# Shaping a minibinder against Gp104

The target is Gp104.

Target sequence: MRQWEVYVDGSYNVKTEVYGGAYLASCAELSEGAFQNSFSANKPDWVGSRNVSGELGAVILFLKTNMELSLLESGDEVIFYYDYTGIQKWADDEWKANKVPSKVYKQYIEMVRSKGISIRFEKVKAHTGVELNETVDNLAKKAVGIE

Starting binder sequence: MRRRLLREFRRALERFFRENGVEVDPSQLERYTLIFFNYYRGSPERRQRILRGLYNLGENRELRALIDFFDYYLRRQ

Structure prediction before any mutation:
Amino acid sequence: MRQWEVYVDGSYNVKTEVYGGAYLASCAELSEGAFQNSFSANKPDWVGSRNVSGELGAVILFLKTNMELSLLESGDEVIFYYDYTGIQKWADDEWKANKVPSKVYKQYIEMVRSKGISIRFEKVKAHTGVELNETVDNLAKKAVGIE
Amino acid sequence: MRRRLLREFRRALERFFRENGVEVDPSQLERYTLIFFNYYRGSPERRQRILRGLYNLGENRELRALIDFFDYYLRRQ
């Protein structure tokens, strides 16, 4: 039974109209090092939600990839450290999911939980000096071409 | 033991990458070692899922070498 700590963030490039996200994940049971990834996209139904779509996408990217690789399995727990309130609110059914990004995200979280993976959320406080949050923010910006 | 087997896999994988001219960041090597550990001990169904996951990470020399390593190592058993 593994516990994952995952920092997520999203970004949006107003010049190119590309959204994207990144994650920085650790699991002491598997490795001393962090696992990271990022993405960028411009899907029409997602791009309007800008950096929010990036952060939602980062959560999905972490879950999908690591489940496929058998690094995340039934009985494991994931703690997501997030910035945008909707990351938690939609996942826990406290906000109505009315747009494509939030609907897809909510459905994906429900599917993952149904496989026996525990998902919790911890909101990152602004200006706390958390190095991992700063690292993931930079990865998300780089993914969408902001340096 | 699990730790001993992982150290063996890490060393074998690092050697294989080096011999094939593939430079791999240490944190990526750690991730690849864990992925191979899951593959090595996996059922045929789990192995198929892992290969799908690797294709979803992308297609490049590094990931092709990793998949080649799976076959290489298992044939030596």

All structures and binding outcomes here are computer predictions, not measurements.

## The surface around target Leu69

The first design makes two substitutions, Arg49→Ala + Gly53→Asp, in helix 3 of the starting binder, which is the reference until something outperforms it. Arg49 rests against target Glu68, and Gly53 grazes target Glu68 and Leu69. The predicted outcome is a binder far looser than the reference. No reliable bound structure emerges. Asp53 may be repelled by Glu68, but the effects of the two substitutions cannot be separated.

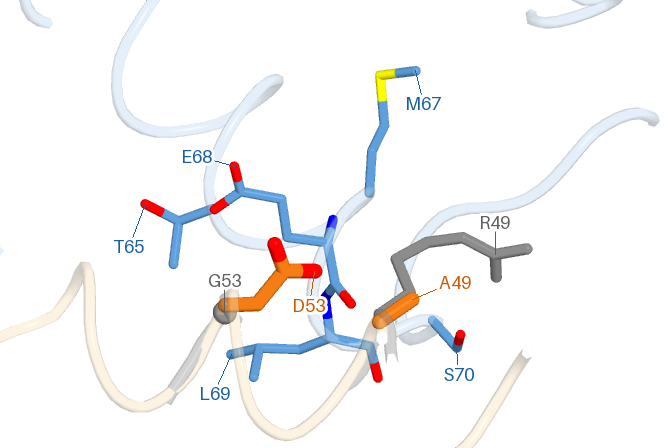
Arg49→Ala + Gly53→Asp laid onto the reference pose near target Glu68 and Leu69, with old side chains gray, new ones orange and target residues blue. Dashes in these pictures mark polar contacts in a single prediction; some don't hold up in repeat predictions, and the text doesn't count them.

Gly53→Ala adds just a methyl group where the binder skims target Glu68 and Leu69. It would seem to leave predicted affinity where it was. Ala53 sits against both residues, and binder Ser27 gains a backbone hydrogen bond to target Ser31. However, binder Asn56 loses its hydrogen bond to Glu68, and binder Leu57 parts from Leu69. The gains and losses may cancel, and glycine stays.

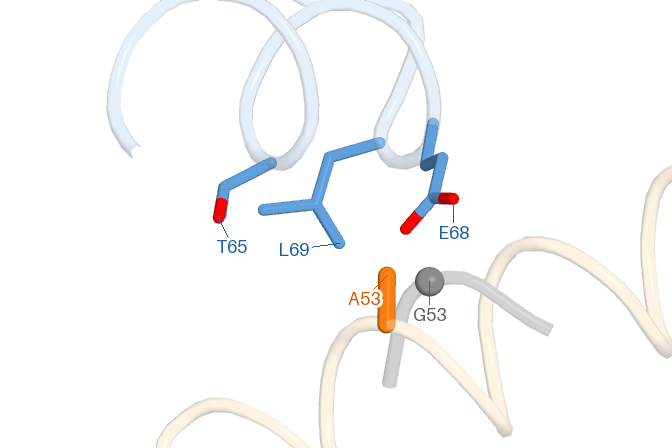
Gly53→Ala beside target Thr65, Glu68 and Leu69.

Leu57→Arg replaces a helix 3 side chain that lies against target Thr65 and Leu69. This variant's computed affinity probably sinks below that of the reference. Its placement on the target is uncertain, but a long, charged side chain plausibly makes a poor cover for nonpolar Leu69.

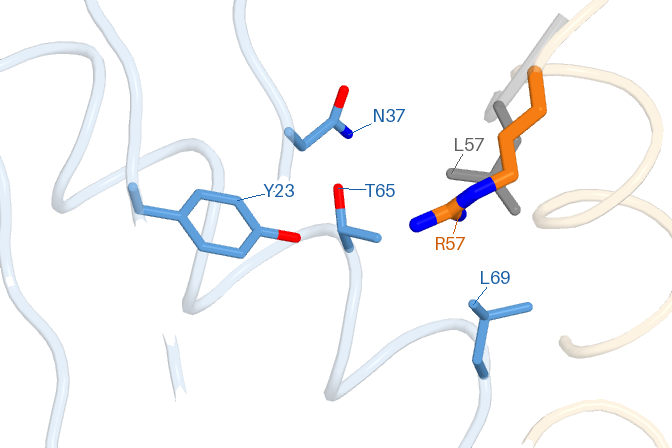
Leu57→Arg among target Tyr23, Asn37, Thr65 and Leu69.

Leu34→Asp + Arg49→Tyr alters two binder helices: Leu34, on helix 2, touches target Leu30, while Arg49 meets target Glu68. The prediction is a binder likely looser than the reference. There is no dependable pose to inspect. Pressing a carboxylate against leucine should be costly, since it sheds water without gaining a partner, though the tyrosine could also be responsible.

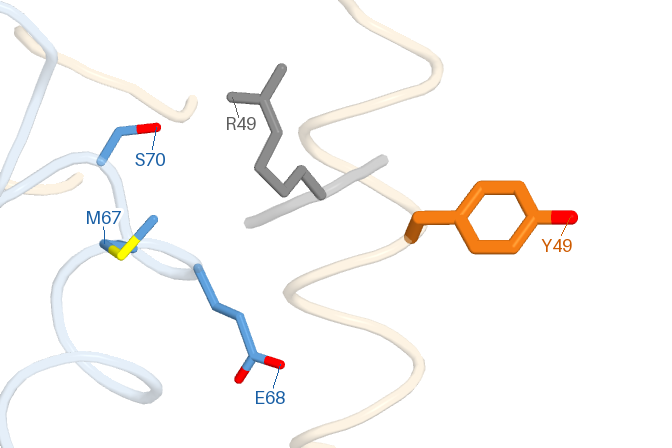
Arg49→Tyr laid onto the reference pose near target Met67, Glu68 and Ser70.

Ile35→Lys changes a helix 2 residue nestled against target Leu69 and Leu71. It would seem to leave modelled affinity far lower. The binder finds no well-defined position, probably because lysine brings a charge to two leucines that cannot compensate for it.

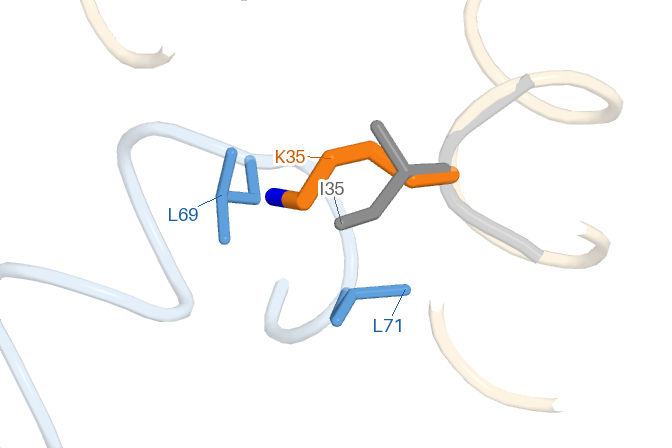
Ile35→Lys laid onto the reference pose beside target Leu69 and Leu71.

Gly53→Tyr puts an aromatic ring where the binder only brushes target Glu68 and Leu69. The variant's predicted affinity falls below the reference's. Its contacts cannot be assigned with confidence. Since alanine is tolerated here, there may be room for a methyl group but not for a ring.

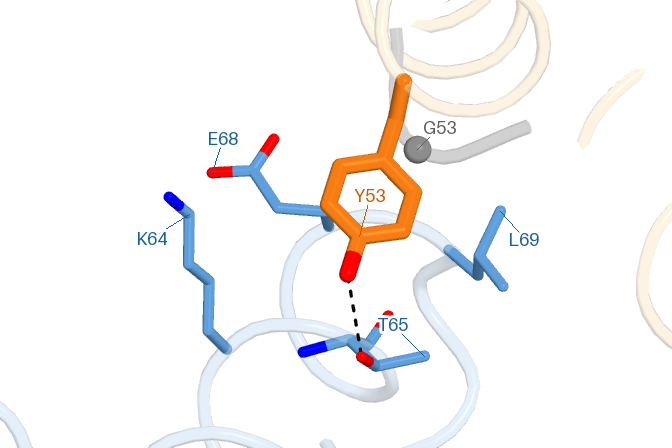
Gly53→Tyr near target Lys64, Thr65, Glu68 and Leu69.

## Helix 2 and the target residues facing it

Asn38→Leu replaces a binder amide that hydrogen-bonds to the backbone of target Leu69 and Ser70 and leans on Ser70. The expected result is looser binding than the reference. No clear bound arrangement appears. Leucine is similar in size, but its side chain cannot form hydrogen bonds, which suggests that this position needs a polar group.

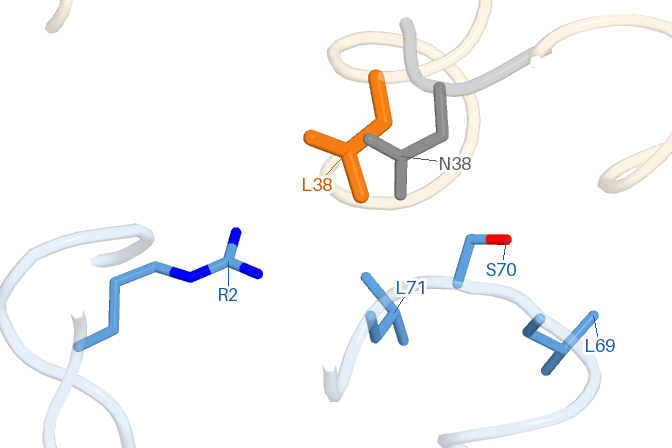
Asn38→Leu with target Arg2, Leu69, Ser70 and Leu71.

Ile35→Trp enlarges the binder's contact point with target Leu69 and Leu71. It appears to leave predicted affinity lower. The pose is again unresolved. With both lysine and tryptophan disfavored, the likely requirement is a side chain that is compact as well as nonpolar.

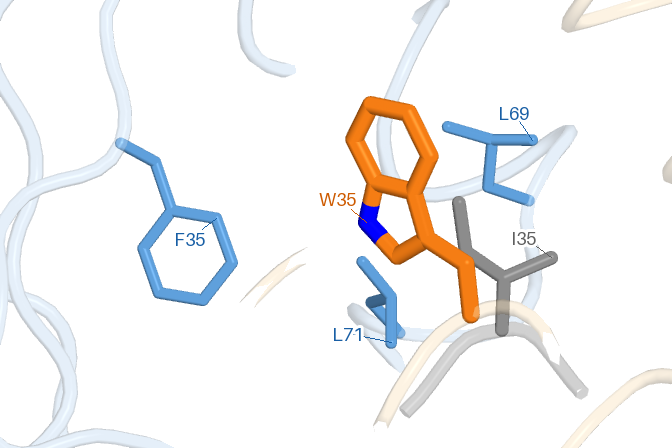
Ile35→Trp with target Phe35, Leu69 and Leu71.

Glu30→Thr + Arg31→His changes two neighbors on the binder. Glu30 hydrogen-bonds to target Ser31, and Arg31 lies along target Phe35. This variant's computed affinity rises far above that of the reference. Thr30 now touches target Leu30, while His31 keeps the Phe35 contact and adds a hydrogen bond to target Asn66. Elsewhere, binder Arg3 meets target Ser31, binder Ser27 touches target Gln36 and hydrogen-bonds to its backbone, and binder Asn38 no longer leans on target Ser70. The shorter side chains may let helix 2 seat better, though this design cannot divide the credit. Both substitutions carry forward in the new reference.

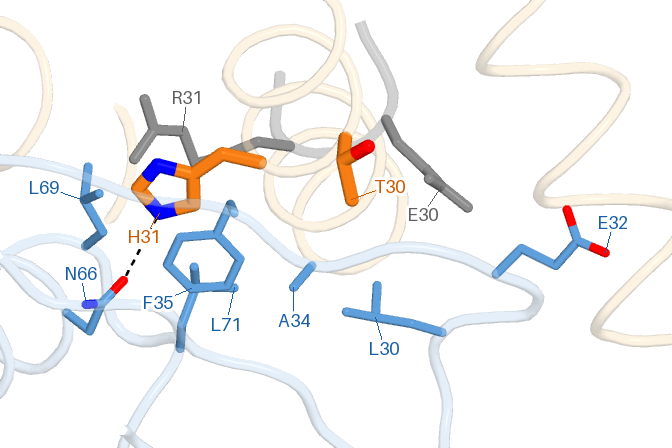
Glu30→Thr + Arg31→His with target Leu30, Glu32, Phe35 and Asn66.

Asn38→Asp gives a negative charge to a binder residue that now hydrogen-bonds to target Arg2 and touches target Leu71. The predicted outcome is a binder likely tighter than the reference. Asp38 forms a salt bridge with target Arg2, an attraction that apparently outweighs the new proximity of binder Arg41 to that same positive charge. This design becomes the reference, carrying Thr30, His31 and Asp38.

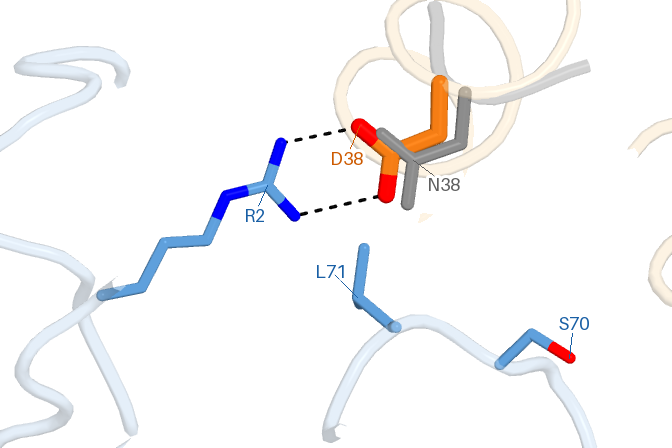
Asn38→Asp with target Arg2, Ser70 and Leu71.

## Charged side chains and their neighbors

Arg2→Leu changes the binder's own Arg2, on helix 1, which rests on target Leu30. It would seem to leave computed affinity unchanged. Leu2 makes only glancing contact with target Glu29 and Leu30, so this position probably contributes little. The reference keeps its arginine.

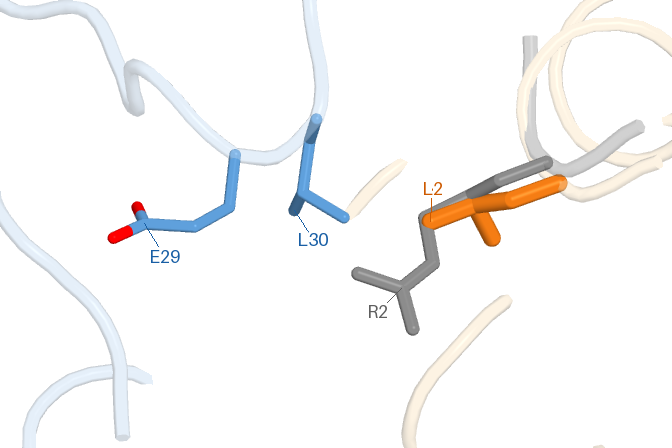
Binder Arg2→Leu beside target Glu29 and Leu30.

Asp38→Glu lengthens the binder's salt-bridge partner for target Arg2 by one methylene group. The variant's modelled affinity probably drops below the reference's. Glu38 retains the bridge and reaches target Leu71, and binder Arg46 is no longer close to target Arg2. These contacts do not explain the loss, although holding a more flexible side chain in place may carry a cost.

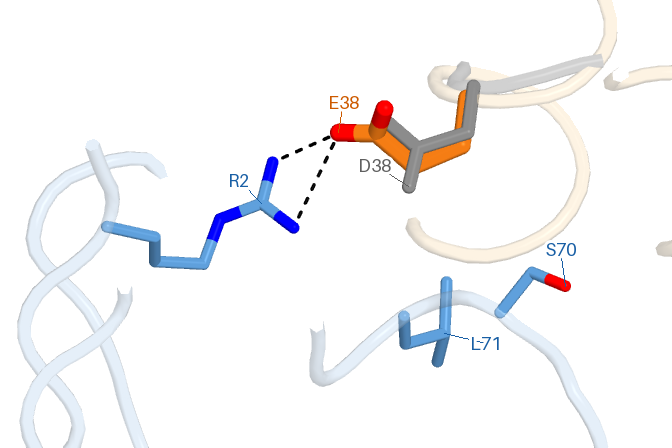
Asp38→Glu with target Arg2, Ser70 and Leu71.

Arg49→Gln removes a binder charge that, in this reference, only skirts target Glu68, Ser70 and Glu73. Binding is predicted to be on par with the reference. Gln49 still brushes Glu68 and Ser70, consistent with a peripheral position whose charge matters little. The substitution is not kept.

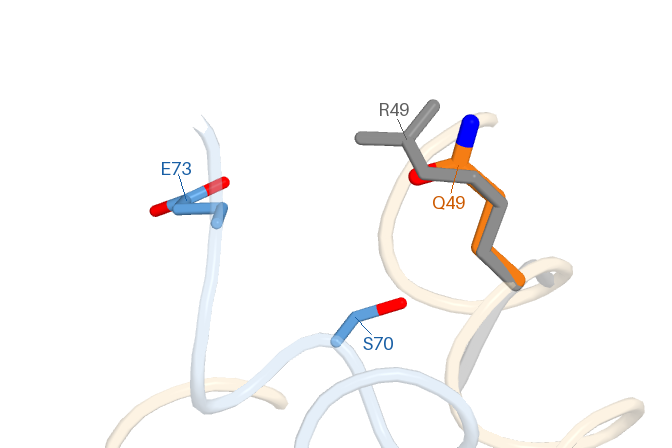
Arg49→Gln near target Ser70 and Glu73.

Thr30→Met + Leu57→Met introduces two flexible, nonpolar side chains. In the current reference, binder Thr30 sits against target Glu32, Ala34 and Phe35, and binder Leu57 against target Leu69. The pair seems to leave predicted affinity where it was. Met30 contacts target Leu30, Gly33 and Ala34, Met57 still covers Leu69, and binder Leu34 gains contact with target Arg2 and Cys27. Methionine may preserve the nonpolar character that arginine lacks at position 57, though opposing effects could be hidden in the pair. Neither is adopted.

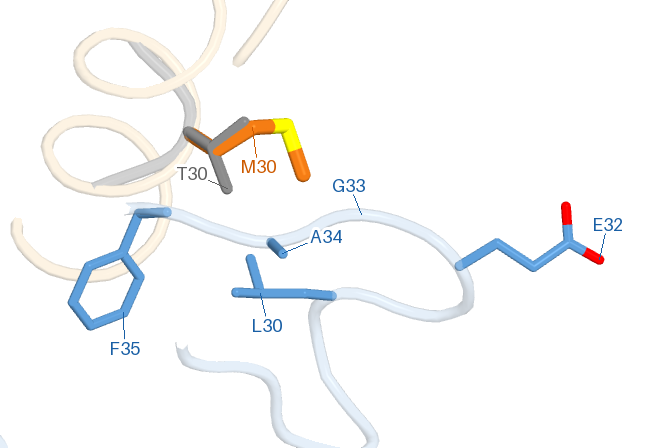
Thr30→Met with target Leu30, Glu32, Gly33, Ala34 and Phe35.

Arg46→Met replaces a helix 3 residue that forms a salt bridge with target Glu73 and hydrogen-bonds to the backbone of target Ser70, but also lies near positively charged target Arg2. This variant's computed affinity probably stays level with the reference. Met46 scarcely reaches Ser70 and Glu73. Relief from repulsion may offset the lost attractions, and the reference stands.

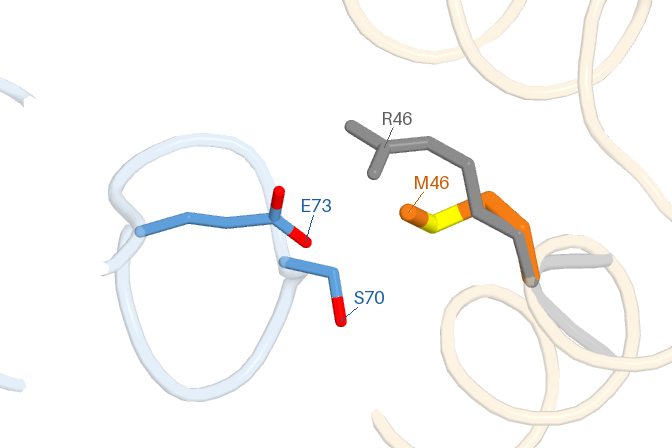
Arg46→Met near target Ser70 and Glu73.

Arg10→Glu reverses the charge of a helix 1 residue that forms a salt bridge with target Glu32. The expected outcome is a binder about as tight as the reference. Glu10 has no persistent contact with the target. The bridge may be worth little, as is common when water competes for both partners. Arg10 is retained.

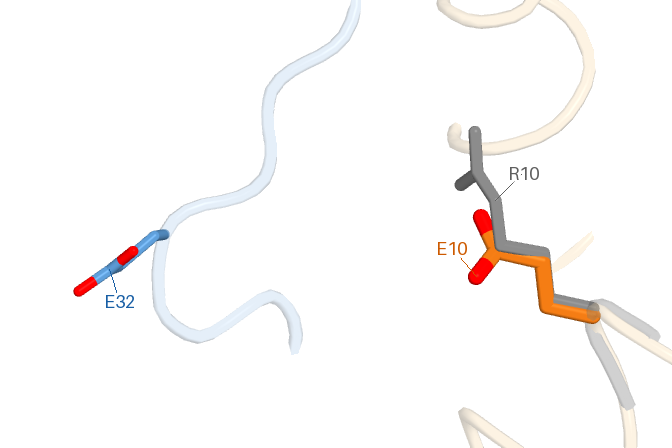
Arg10→Glu beside target Glu32.

## Around target Phe35, Leu30 and Glu68

His31→Arg restores the starting residue where the binder's histidine touches target Phe35 and hydrogen-bonds to target Asn66. It would seem to leave predicted affinity lower. Arg31 keeps both interactions and adds a hydrogen bond to the backbone of target Thr65, while binder Leu34 reaches target Arg2. However, binder Ile35 loses target Leu69, and binder Asn56 loses both its hydrogen bond and its packing with target Glu68. The longer arginine may satisfy its own partners at the expense of contacts farther away. This single reversal suggests that His31 accounts for at least part of the earlier paired gain.

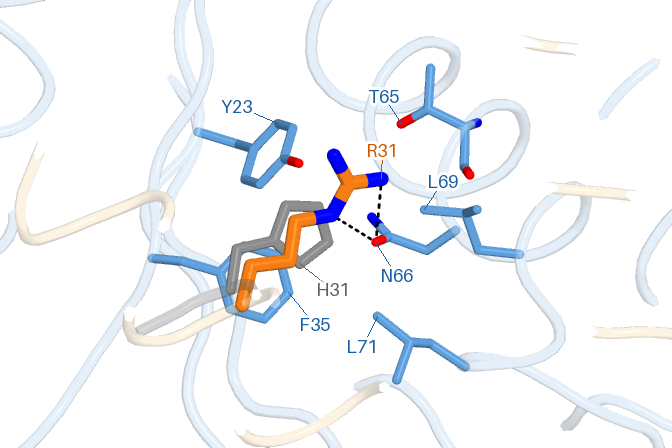
His31→Arg among target Phe35, Thr65, Asn66 and Leu69.

Leu6→Trp + Gly53→Tyr adds bulk to binder helices 1 and 3. Leu6 lies against target Leu30 and Glu32, while Gly53 lightly touches target Glu68 and Leu69. The variant's modelled affinity sinks far below the reference's. Each ring rests on its predecessor's partners, and binder Leu34 gains target Cys27, but binder Leu54 separates from Leu69 and binder Asn56 loses its hold on Glu68. Tyr53 may wedge helix 3 away, in keeping with its earlier result alone, although Trp6 could add to the loss.

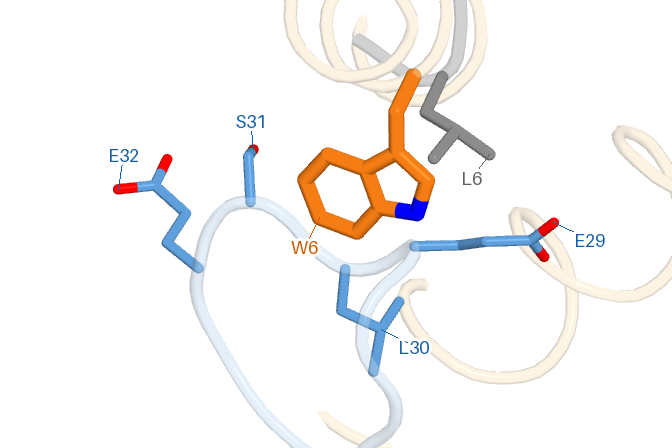
Leu6→Trp with target Glu29, Leu30, Ser31 and Glu32.

## The interface as a whole

The best design carries Glu30→Thr + Arg31→His + Asn38→Asp. It is predicted to bind far better than the starting binder, with a confidently modelled interface.

Final binder sequence: MRRRLLREFRRALERFFRENGVEVDPSQLTHYTLIFFDYYRGSPERRQRILRGLYNLGENRELRALIDFFDYYLRRQ

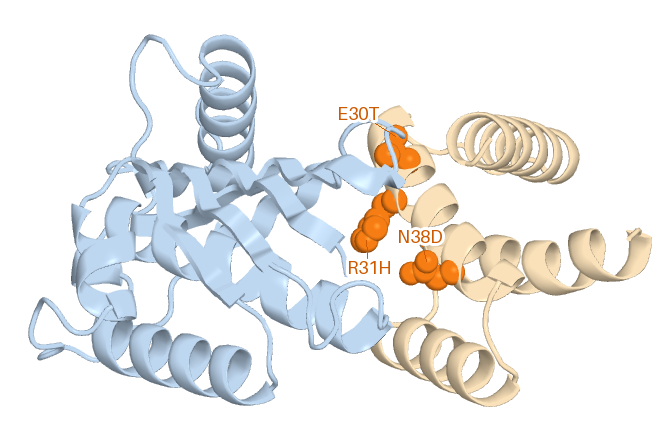
The whole final complex, with the target pale blue, the binder pale orange and the substituted side chains at positions 30, 31 and 38 as orange spheres.

The predictions favor an interface centered on binder helix 2. Its Leu34 lies among target Trp4, Leu30, Glu32, Phe35 and Leu71, and its compact, nonpolar Ile35 meets target Leu69 and Leu71. Binder Leu54 and Leu57 also cover Leu69 from helix 3, where Asn56 hydrogen-bonds to target Glu68 and position 53 is best kept as small as glycine or alanine.

Beside this nonpolar core, the predictions favor polar side chains of limited reach: histidine over arginine at binder position 31, facing target Phe35 and Asn66, and aspartate over asparagine or glutamate at 38, facing target Arg2. Threonine serves at binder position 30, though its own contribution is untested, and binder positions 2, 10, 46 and 49 each tolerate a replacement for arginine.

They disfavor a positive charge at binder positions 35 and 57, a large ring at 35 or 53, and leucine at 38. Aspartate at 34 or 53 is also suspect, though each appears only alongside another substitution.